Side-chain choices in a nanobody against an mRNA interferase

How does a binder cover greasy side chains when charges and backbone groups lie right beside them? This site on an mRNA interferase mixes leucine, proline and phenylalanine with lysine, arginine and hydroxyl groups, across strands and loops. Burying hydrocarbon is generally favorable, but each polar group that gives up water needs a new partner.

The target: MKRGEVWLTQLDPTIGSEIQKTRPTLIVSPDQLNGILPLVTIVPLTSGSRRARFHVPVHFAGKDGYIVVEQMRSLDKRRLVRRLGVIDSDELSHTFDALKLYFAP

The starting nanobody: EVQLVESGGGLVQPGGSLTLSCAASGSTDVILYMAWYRQAPGKKRELVAGITYKGSTNYADSVKGRFTISRDNAKNSVYLQMNSLRAEDTAVYYCAVVYFDITGIAHWGQGTLVTVSS

Predicted starting complex, target first:
């Protein structure tokens, strides 16, 4: 599990079947911590319409979508079900720019 | 209204082969992951095999080397080639798909029975 990877991730509070109620999410936590802690920090991807200026455009799985930074969560690694791929380095950089903007005083 | 149509189940002798297929319809969204699960009487439903939109595969240890998953993106279909079947492979086999859509809900087929009997 490394920063920049997209995983099918179980976000529902009730843990059910391995695949049930999963969404694609981007790992944004640093790899130094990803290798040590039982938690990772993720932001979800959506194919829906852009709802805020800080949503980051992404092209993933042949489809245009957005990285939804305000829905950032820290969650148990066991919720990461399947690795789907890696986003482009530019898209990852834009994600960090959006996070900085979102949290700026 | 996503629909999954499973086929290929049946009765087969130990050592035999079957091919399961599942076709997904009712959505134009990208299918990120397709999988086969199975459930034997009195047992929990377990993953058998899965395949991502890029063709990366995963298998249960109990079926590695005997089963092969594949997908046809043009037909939104997933296949399970089952070789060297054993009695412990007897189960109802379920197709499951996960779309990119924000709903994130896995969709399941009705199941197809595979019976391996001498």
């Amino acid at each position: 599990m490394k920063r920049g990877e997209v995983w099918l991730t179980q976000l529902d509070p009730t843990i059910g079947s391995e695949i049930q109620k999963t969404r694609p999410t981007l790992i944004v936590s640093p790899d130094q911590l990803n290798g040590i802690l039982p938690l990772v920090t993720i932001v979800p991807l959506t194919s829906g319409s852009r709802r805020a200026r800080f949503h980051v455009p992404v092209h993933f799985a042949g489809k245009d979508g957005y990285i939804v930074v305000e829905q950032m969560r820290s969650l148990d690694k066991r919720r990461l079900v399947r690795r789907l791929g890696v986003i482009d380095s530019d898209e990852l950089s834009h994600t960090f720019d959006a996070l900085k903007l979102y949290f700026a005083p | 209204e996503v629909q999954l149509v499973e086929s290929g189940g049946g009765l087969v002798q130990p050592g035999g082969s079957l091919t399961l297929s599942c076709a997904a319809s009712g959505s134009t969204d990208v299918i990120l992951y397709m999988a086969w699960y199975r459930q034997a009487p009195g047992k929990k439903r377990e993953l058998v095999a899965g395949i991502t939109y890029k063709g990366s595969t995963n298998y249960a240890d109990s079926v590695k080397g005997r089963f092969t998953i594949s997908r046809d993106n043009a037909k939104n279909s997933v296949y399970l080639q089952m070789n060297s079947l054993r009695a412990e492979d007897t189960a109802v086999y379920y197709c499951a798909v996960v779309y990119f859509d924000i709903t994130g809900i896995a969709h399941w087929g009705q199941g197809t029975l595979v019976t391996v009997s001498s």

All structures and binding effects here are computed estimates that experiments would have to confirm. Numbering is sequential along each chain, not by antibody convention. Each step edits the current lead, the best nanobody so far.

Q: What does N58G+V98Y do to the starting design?

A: The variant is a far poorer predicted binder. Binder Asn58 in CDR2 hydrogen-bonds to target Arg82, and binder Val98 in CDR3 rests against target Leu8 and Ile19. With both replaced, no reliable complex emerges, so neither edit can be singled out.

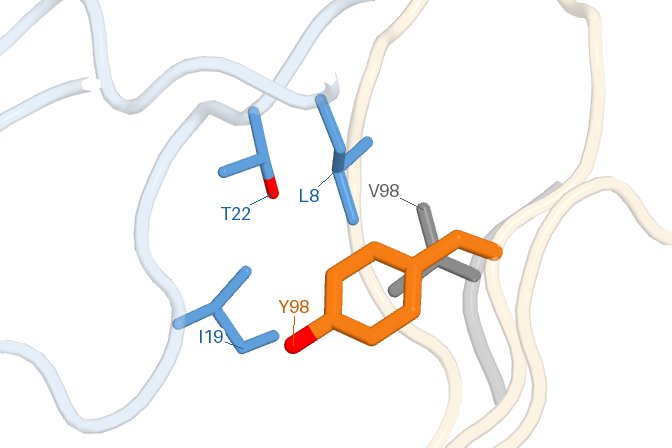
V98Y near target Leu8, Ile19 and Thr22, with the old side chain gray, the new one orange and target residues blue. These views use one predicted model apiece and draw its polar contacts as dashes; the text follows the consensus of the predictions, so the two can differ.

Q: How does G104R fare in CDR3?

A: It underperforms badly in silico. Binder Gly104 shares a backbone hydrogen bond with target Thr22, while the arginine variant has no dependable placement. Glycine's small size or flexibility may permit that close approach.

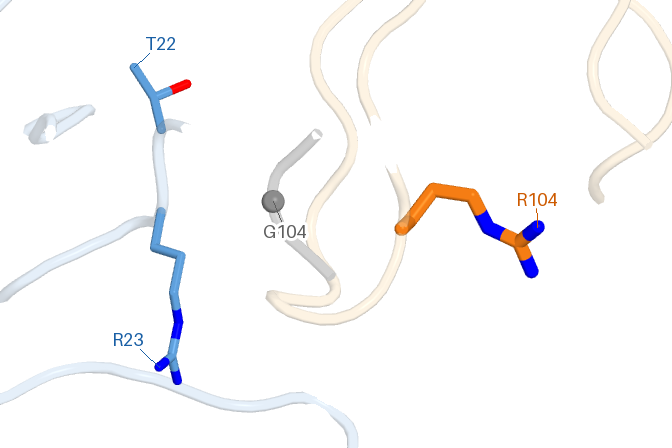
G104R beside target Thr22 and Arg23.

Q: What about N58Y+V98Y+I102N?

A: This is a better predicted binder and becomes the current lead. Binder Tyr58 contacts target Arg82 without asparagine's hydrogen bond. Binder Tyr98 keeps target Leu8 and trades Ile19 for Thr22, while other contacts with Ile19 also fade. Binder Asn102 gives up isoleucine's contact with target Thr46 and only grazes Thr22 and Arg23. These contacts do not readily explain the gain, but Tyr98 is evidently acceptable in this company.

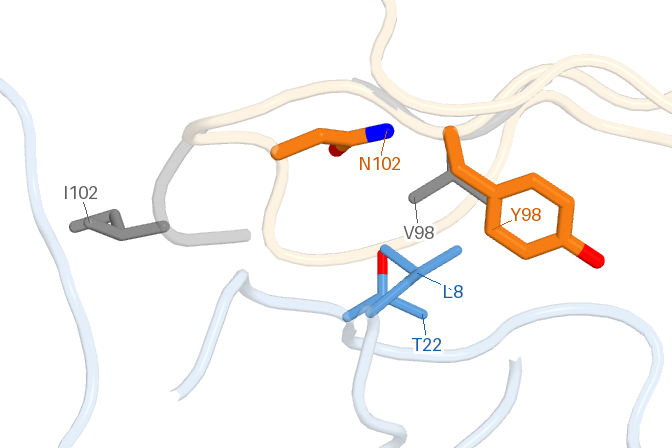
V98Y+I102N with target Leu8 and Thr22.

Q: What follows from F100I, in the middle of CDR3?

A: The result is expected to be a much weaker binder. Binder Phe100 nestles among target Pro24, Leu45, Thr46, Ser47 and Lys63. Isoleucine yields no convincing complex, perhaps because a short, branched chain cannot fill the ring's space.

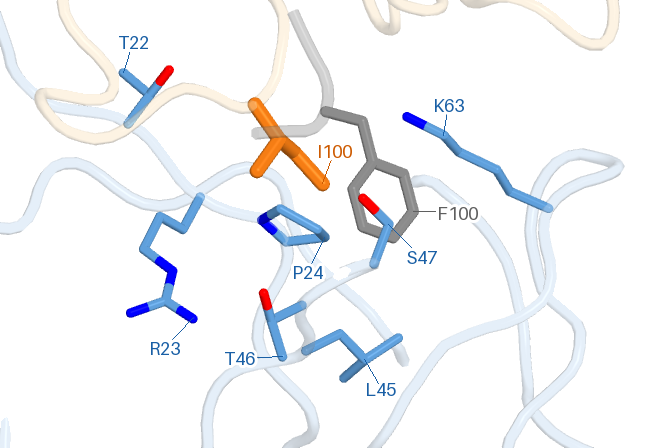
F100I among target Pro24, Leu45, Thr46, Ser47 and Lys63.

Q: Suppose we remove one hydroxyl and add another, with Y33F+F100Y?

A: This is a far poorer predicted binder, with no trustworthy binding geometry. Binder Tyr33 in CDR1 touches target Leu8 and Arg82 and hydrogen-bonds to the latter. Losing its hydroxyl could be costly, as could adding one in the snug space around binder position 100.

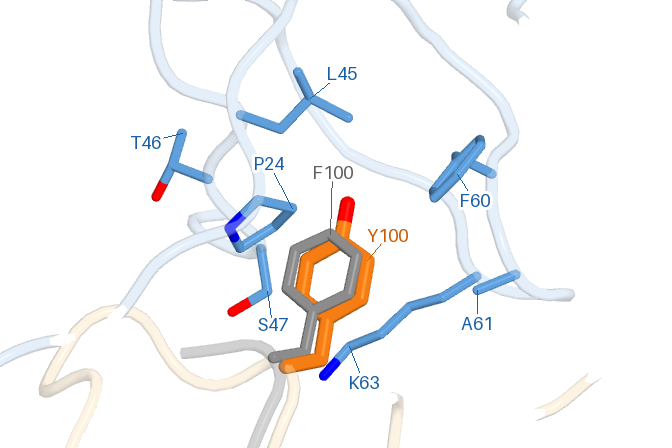
F100Y near target Pro24, Leu45, Phe60 and Lys63.

Q: How does F100M+N102I compare?

A: It underperforms heavily in silico and cannot be placed reliably. Binder Asn102 only brushes the target, and isoleucine is the starting residue there, so suspicion falls on swapping the well-packed Phe100 ring for flexible methionine.

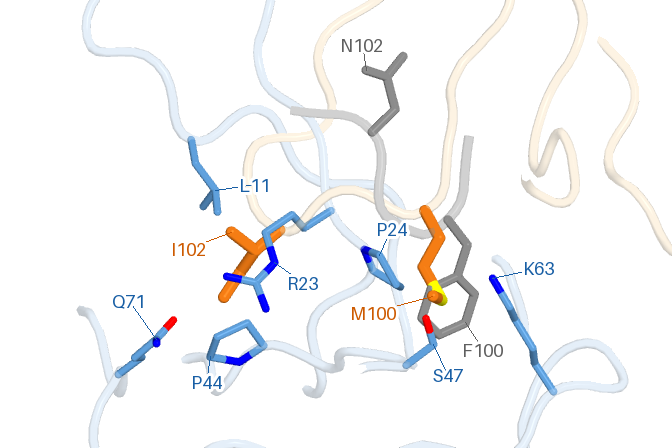
F100M+N102I with target Arg23, Pro24, Ser47 and Lys63.

Q: What happens with Y53W in CDR2?

A: It outperforms the current lead in silico and is carried forward. Like tyrosine, binder Trp53 lies against target Phe60, Ala61 and Leu84, and it adds a hydrogen bond to the Leu84 backbone. Indole's broad face and NH donor plausibly suit this mix of hydrocarbon and backbone.

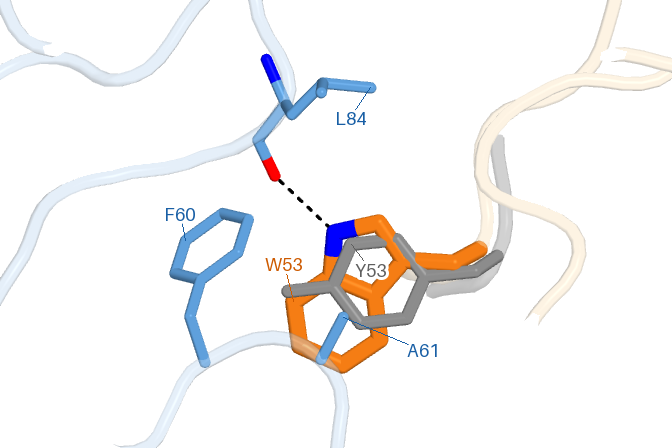
Y53W beside target Phe60, Ala61 and Leu84.

Q: And V30K+Y33Q, both in CDR1?

A: The pair gives a far poorer predicted binder, with no credible docking arrangement. Binder Val30 touches target Lys63, so a lysine there may meet repulsion. Glutamine also removes the binder ring that covers target Leu8 and Arg82. Either could be responsible.

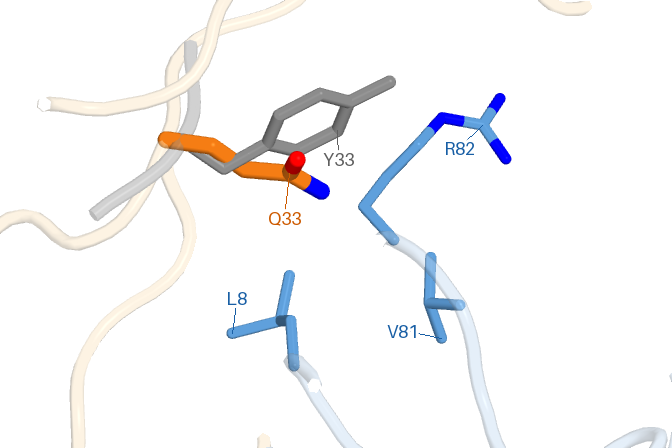
Y33Q near target Leu8, Val81 and Arg82.

Q: Where does D29E+I105N land?

A: It performs about equally in silico, and the current lead stays. Binder Glu29 keeps aspartate's salt bridge to target Lys63 and adds a hydrogen bond to Ser47. Binder Asn105 only skims target Gln20 and Lys21, where isoleucine packs. Elsewhere, binder Ala106 gains a backbone hydrogen bond with target Gln20, while binder Asp101 loses its bridge to target Lys63. Gains and losses may cancel.

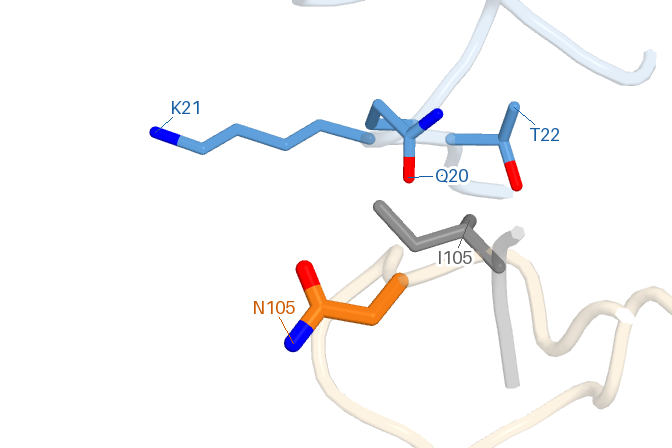
I105N with target Gln20, Lys21 and Thr22.

Q: What does F100R do?

A: It is expected to make a much weaker binder, and no clear complex emerges. Replacing the binder's packed ring with a positive charge next to target Lys63 probably costs both fit and electrostatic energy.

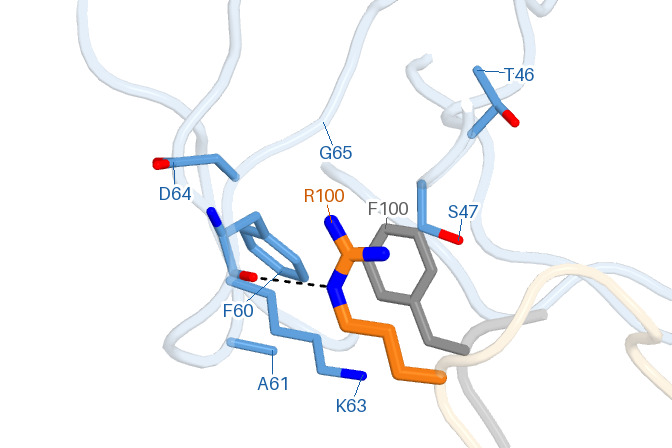
F100R near target Thr46, Ser47, Phe60 and Lys63.

Q: How about W53V+Y98F?

A: This is a comparable predicted binder and is not adopted. Binder Val53 retains only target Ala61 from tryptophan's partners. Binder Phe98 touches target Leu8, Ile19 and Thr22, as Tyr98 does in the current lead. The contacts leave unexplained why shrinking position 53 costs so little.

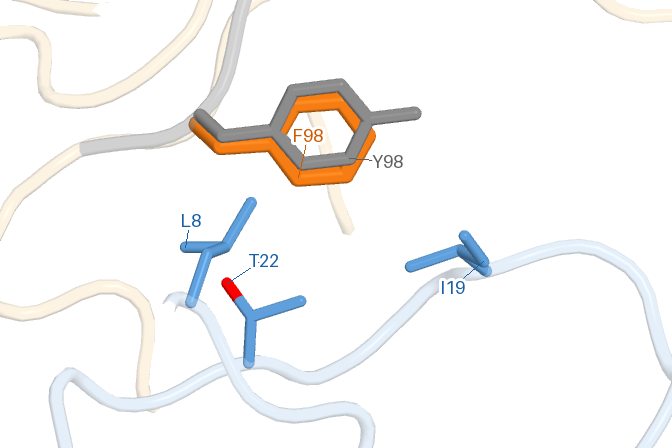
Y98F beside target Leu8, Ile19 and Thr22.

Q: What comes of Y58L+Y98R+A106G?

A: It underperforms severely in silico, with no dependable structure. Binder Tyr58 leans on target Arg82, whereas binder Ala106 hardly reaches the target. Putting charged binder Arg98 against target Leu8 and Ile19 is a plausible culprit, though this step does not isolate it.

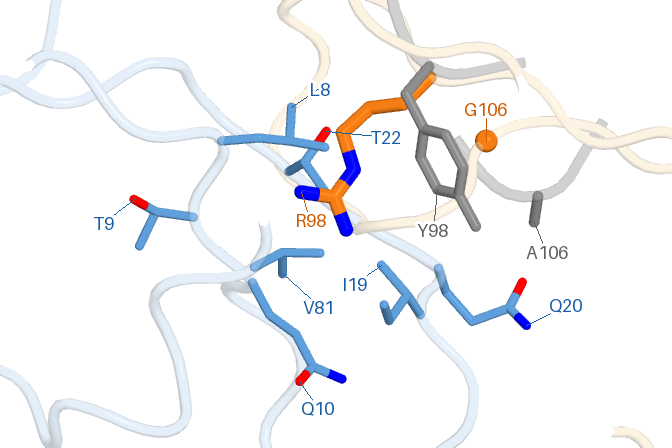
Y98R+A106G with target Leu8, Ile19, Gln20 and Thr22.

Q: Suppose two tyrosines become glutamines, in Y33Q+Y58Q?

A: The variant is a far poorer predicted binder and finds no convincing orientation. Both binder rings contact target Arg82, and the one at 33 also covers target Leu8. Glutamine can hydrogen-bond, but may lack the surface needed at 33.

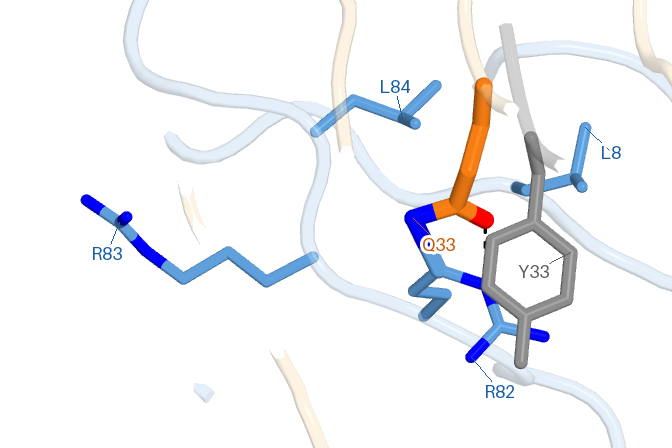
Y33Q near target Leu8, Arg82 and Leu84.

Q: What is the effect of T52V+Y58I?

A: Predicted binding is about unchanged, so the current lead stands. Binder Val52 keeps threonine's contact with target Leu84 and adds Arg82, which binder Ile58 touches as tyrosine does. Binder Asn102 gains hydrogen bonds around target Ser47 while binder Asp101 loses its polar links. A ring at 58 appears dispensable.

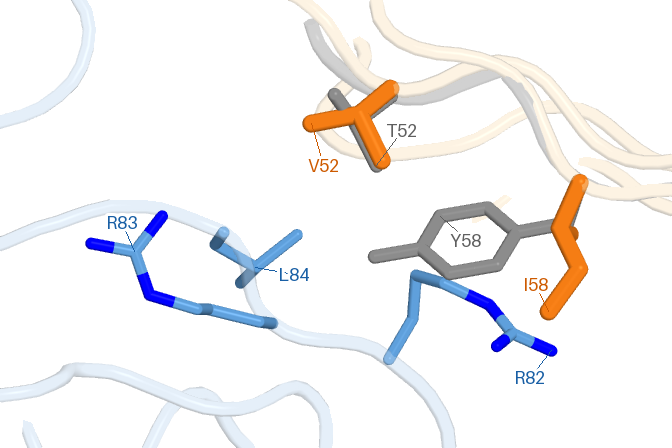
T52V+Y58I beside target Arg82, Arg83 and Leu84.

Q: What if we exchange rings, with W53F+Y98H?

A: This is expected to be a much weaker binder. Binder Phe53 keeps tryptophan's packing but loses the hydrogen bond to target Leu84. Binder His98 hydrogen-bonds to target Thr22 but leaves Ile19. The nanobody shifts, and its Asp101 parts from target Ser47 and Lys63. Since W53V+Y98F is tolerated, the smaller, more polar ring at 98 is the likelier cause.

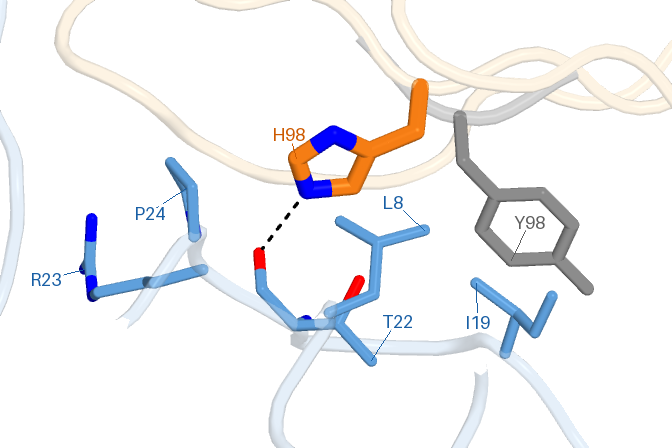
Y98H with target Leu8, Ile19 and Thr22.

Q: How does Y58D+F100W fare?

A: It is a better predicted binder and takes over as the current lead. Binder Asp58 keeps contact with target Arg82 and adds a salt bridge. Binder Trp100 retains phenylalanine's partners, reaches target Phe60 and Gly65, and hydrogen-bonds to the Leu45 backbone, while its own backbone bonds to target Ser47. Elsewhere, binder Arg45 engages target Ser17 and Glu18, though binder Tyr33 loses its hydrogen bond. Charge pairing and fuller packing may both contribute.

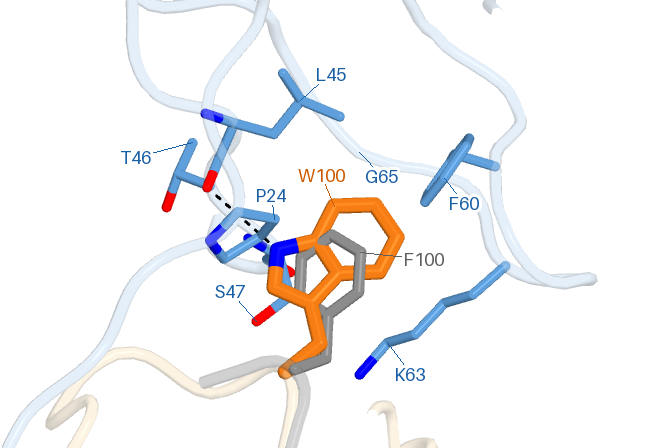
F100W among target Pro24, Leu45, Ser47, Phe60 and Gly65.

Q: What does Y98V+N102I do, restoring two starting residues?

A: It underperforms in silico and is set aside. Binder Tyr98 now touches target Ile19 and Thr22 and hydrogen-bonds to the Ile19 backbone, whereas valine simply packs against Leu8 and Ile19. Binder Ile102 loses asparagine's hydrogen bond to target Thr46 and finds no lasting partner. Binder Arg45 also releases target Ser17 and Glu18. The lost polar bonds seem to outweigh some regained hydrophobic contact.

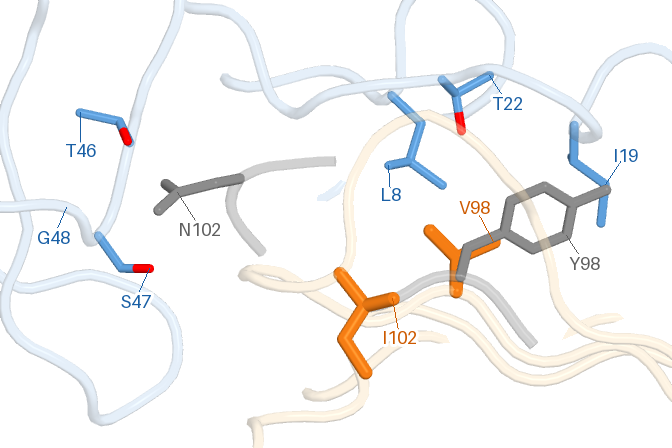
Y98V+N102I near target Leu8, Ile19, Thr22 and Thr46.

The best design of the series carries Y53W+N58D+V98Y+F100W+I102N and is expected to be a far stronger binder than the start.

Its sequence: EVQLVESGGGLVQPGGSLTLSCAASGSTDVILYMAWYRQAPGKKRELVAGITWKGSTDYADSVKGRFTISRDNAKNSVYLQMNSLRAEDTAVYYCAVYYWDNTGIAHWGQGTLVTVSS

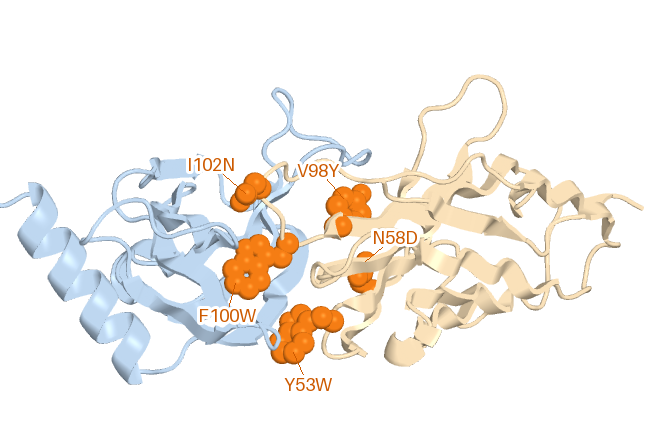
The whole final complex, with the target pale blue, the binder pale orange and side chains that differ from the start as orange spheres.

What does this target want? The predictions favor a large aromatic residue at binder position 100, between target Pro24, Leu45 and Lys63, with tryptophan also offering a hydrogen bond to the backbone. They favor tyrosine or phenylalanine at binder position 98, beside target Ile19 and Thr22, accompanied by asparagine at 102, although these effects are never separated. At binder position 53, tryptophan beats tyrosine against target Ala61 and Leu84, yet valine is tolerated alongside Phe98. Binder position 58 accepts varied side chains, with aspartate complementing target Arg82 in the best design.

The predictions also favor keeping binder Tyr33, Gly104 and an acid at 29 facing target Lys63, though Tyr33 is only ever changed alongside other edits and position 29 is only tested with acids. They argue directly against isoleucine or arginine at binder position 100 and arginine at 104. With less certainty, because the edits come in combinations, they disfavor methionine or tyrosine at 100, histidine or arginine at 98, and lysine at 30.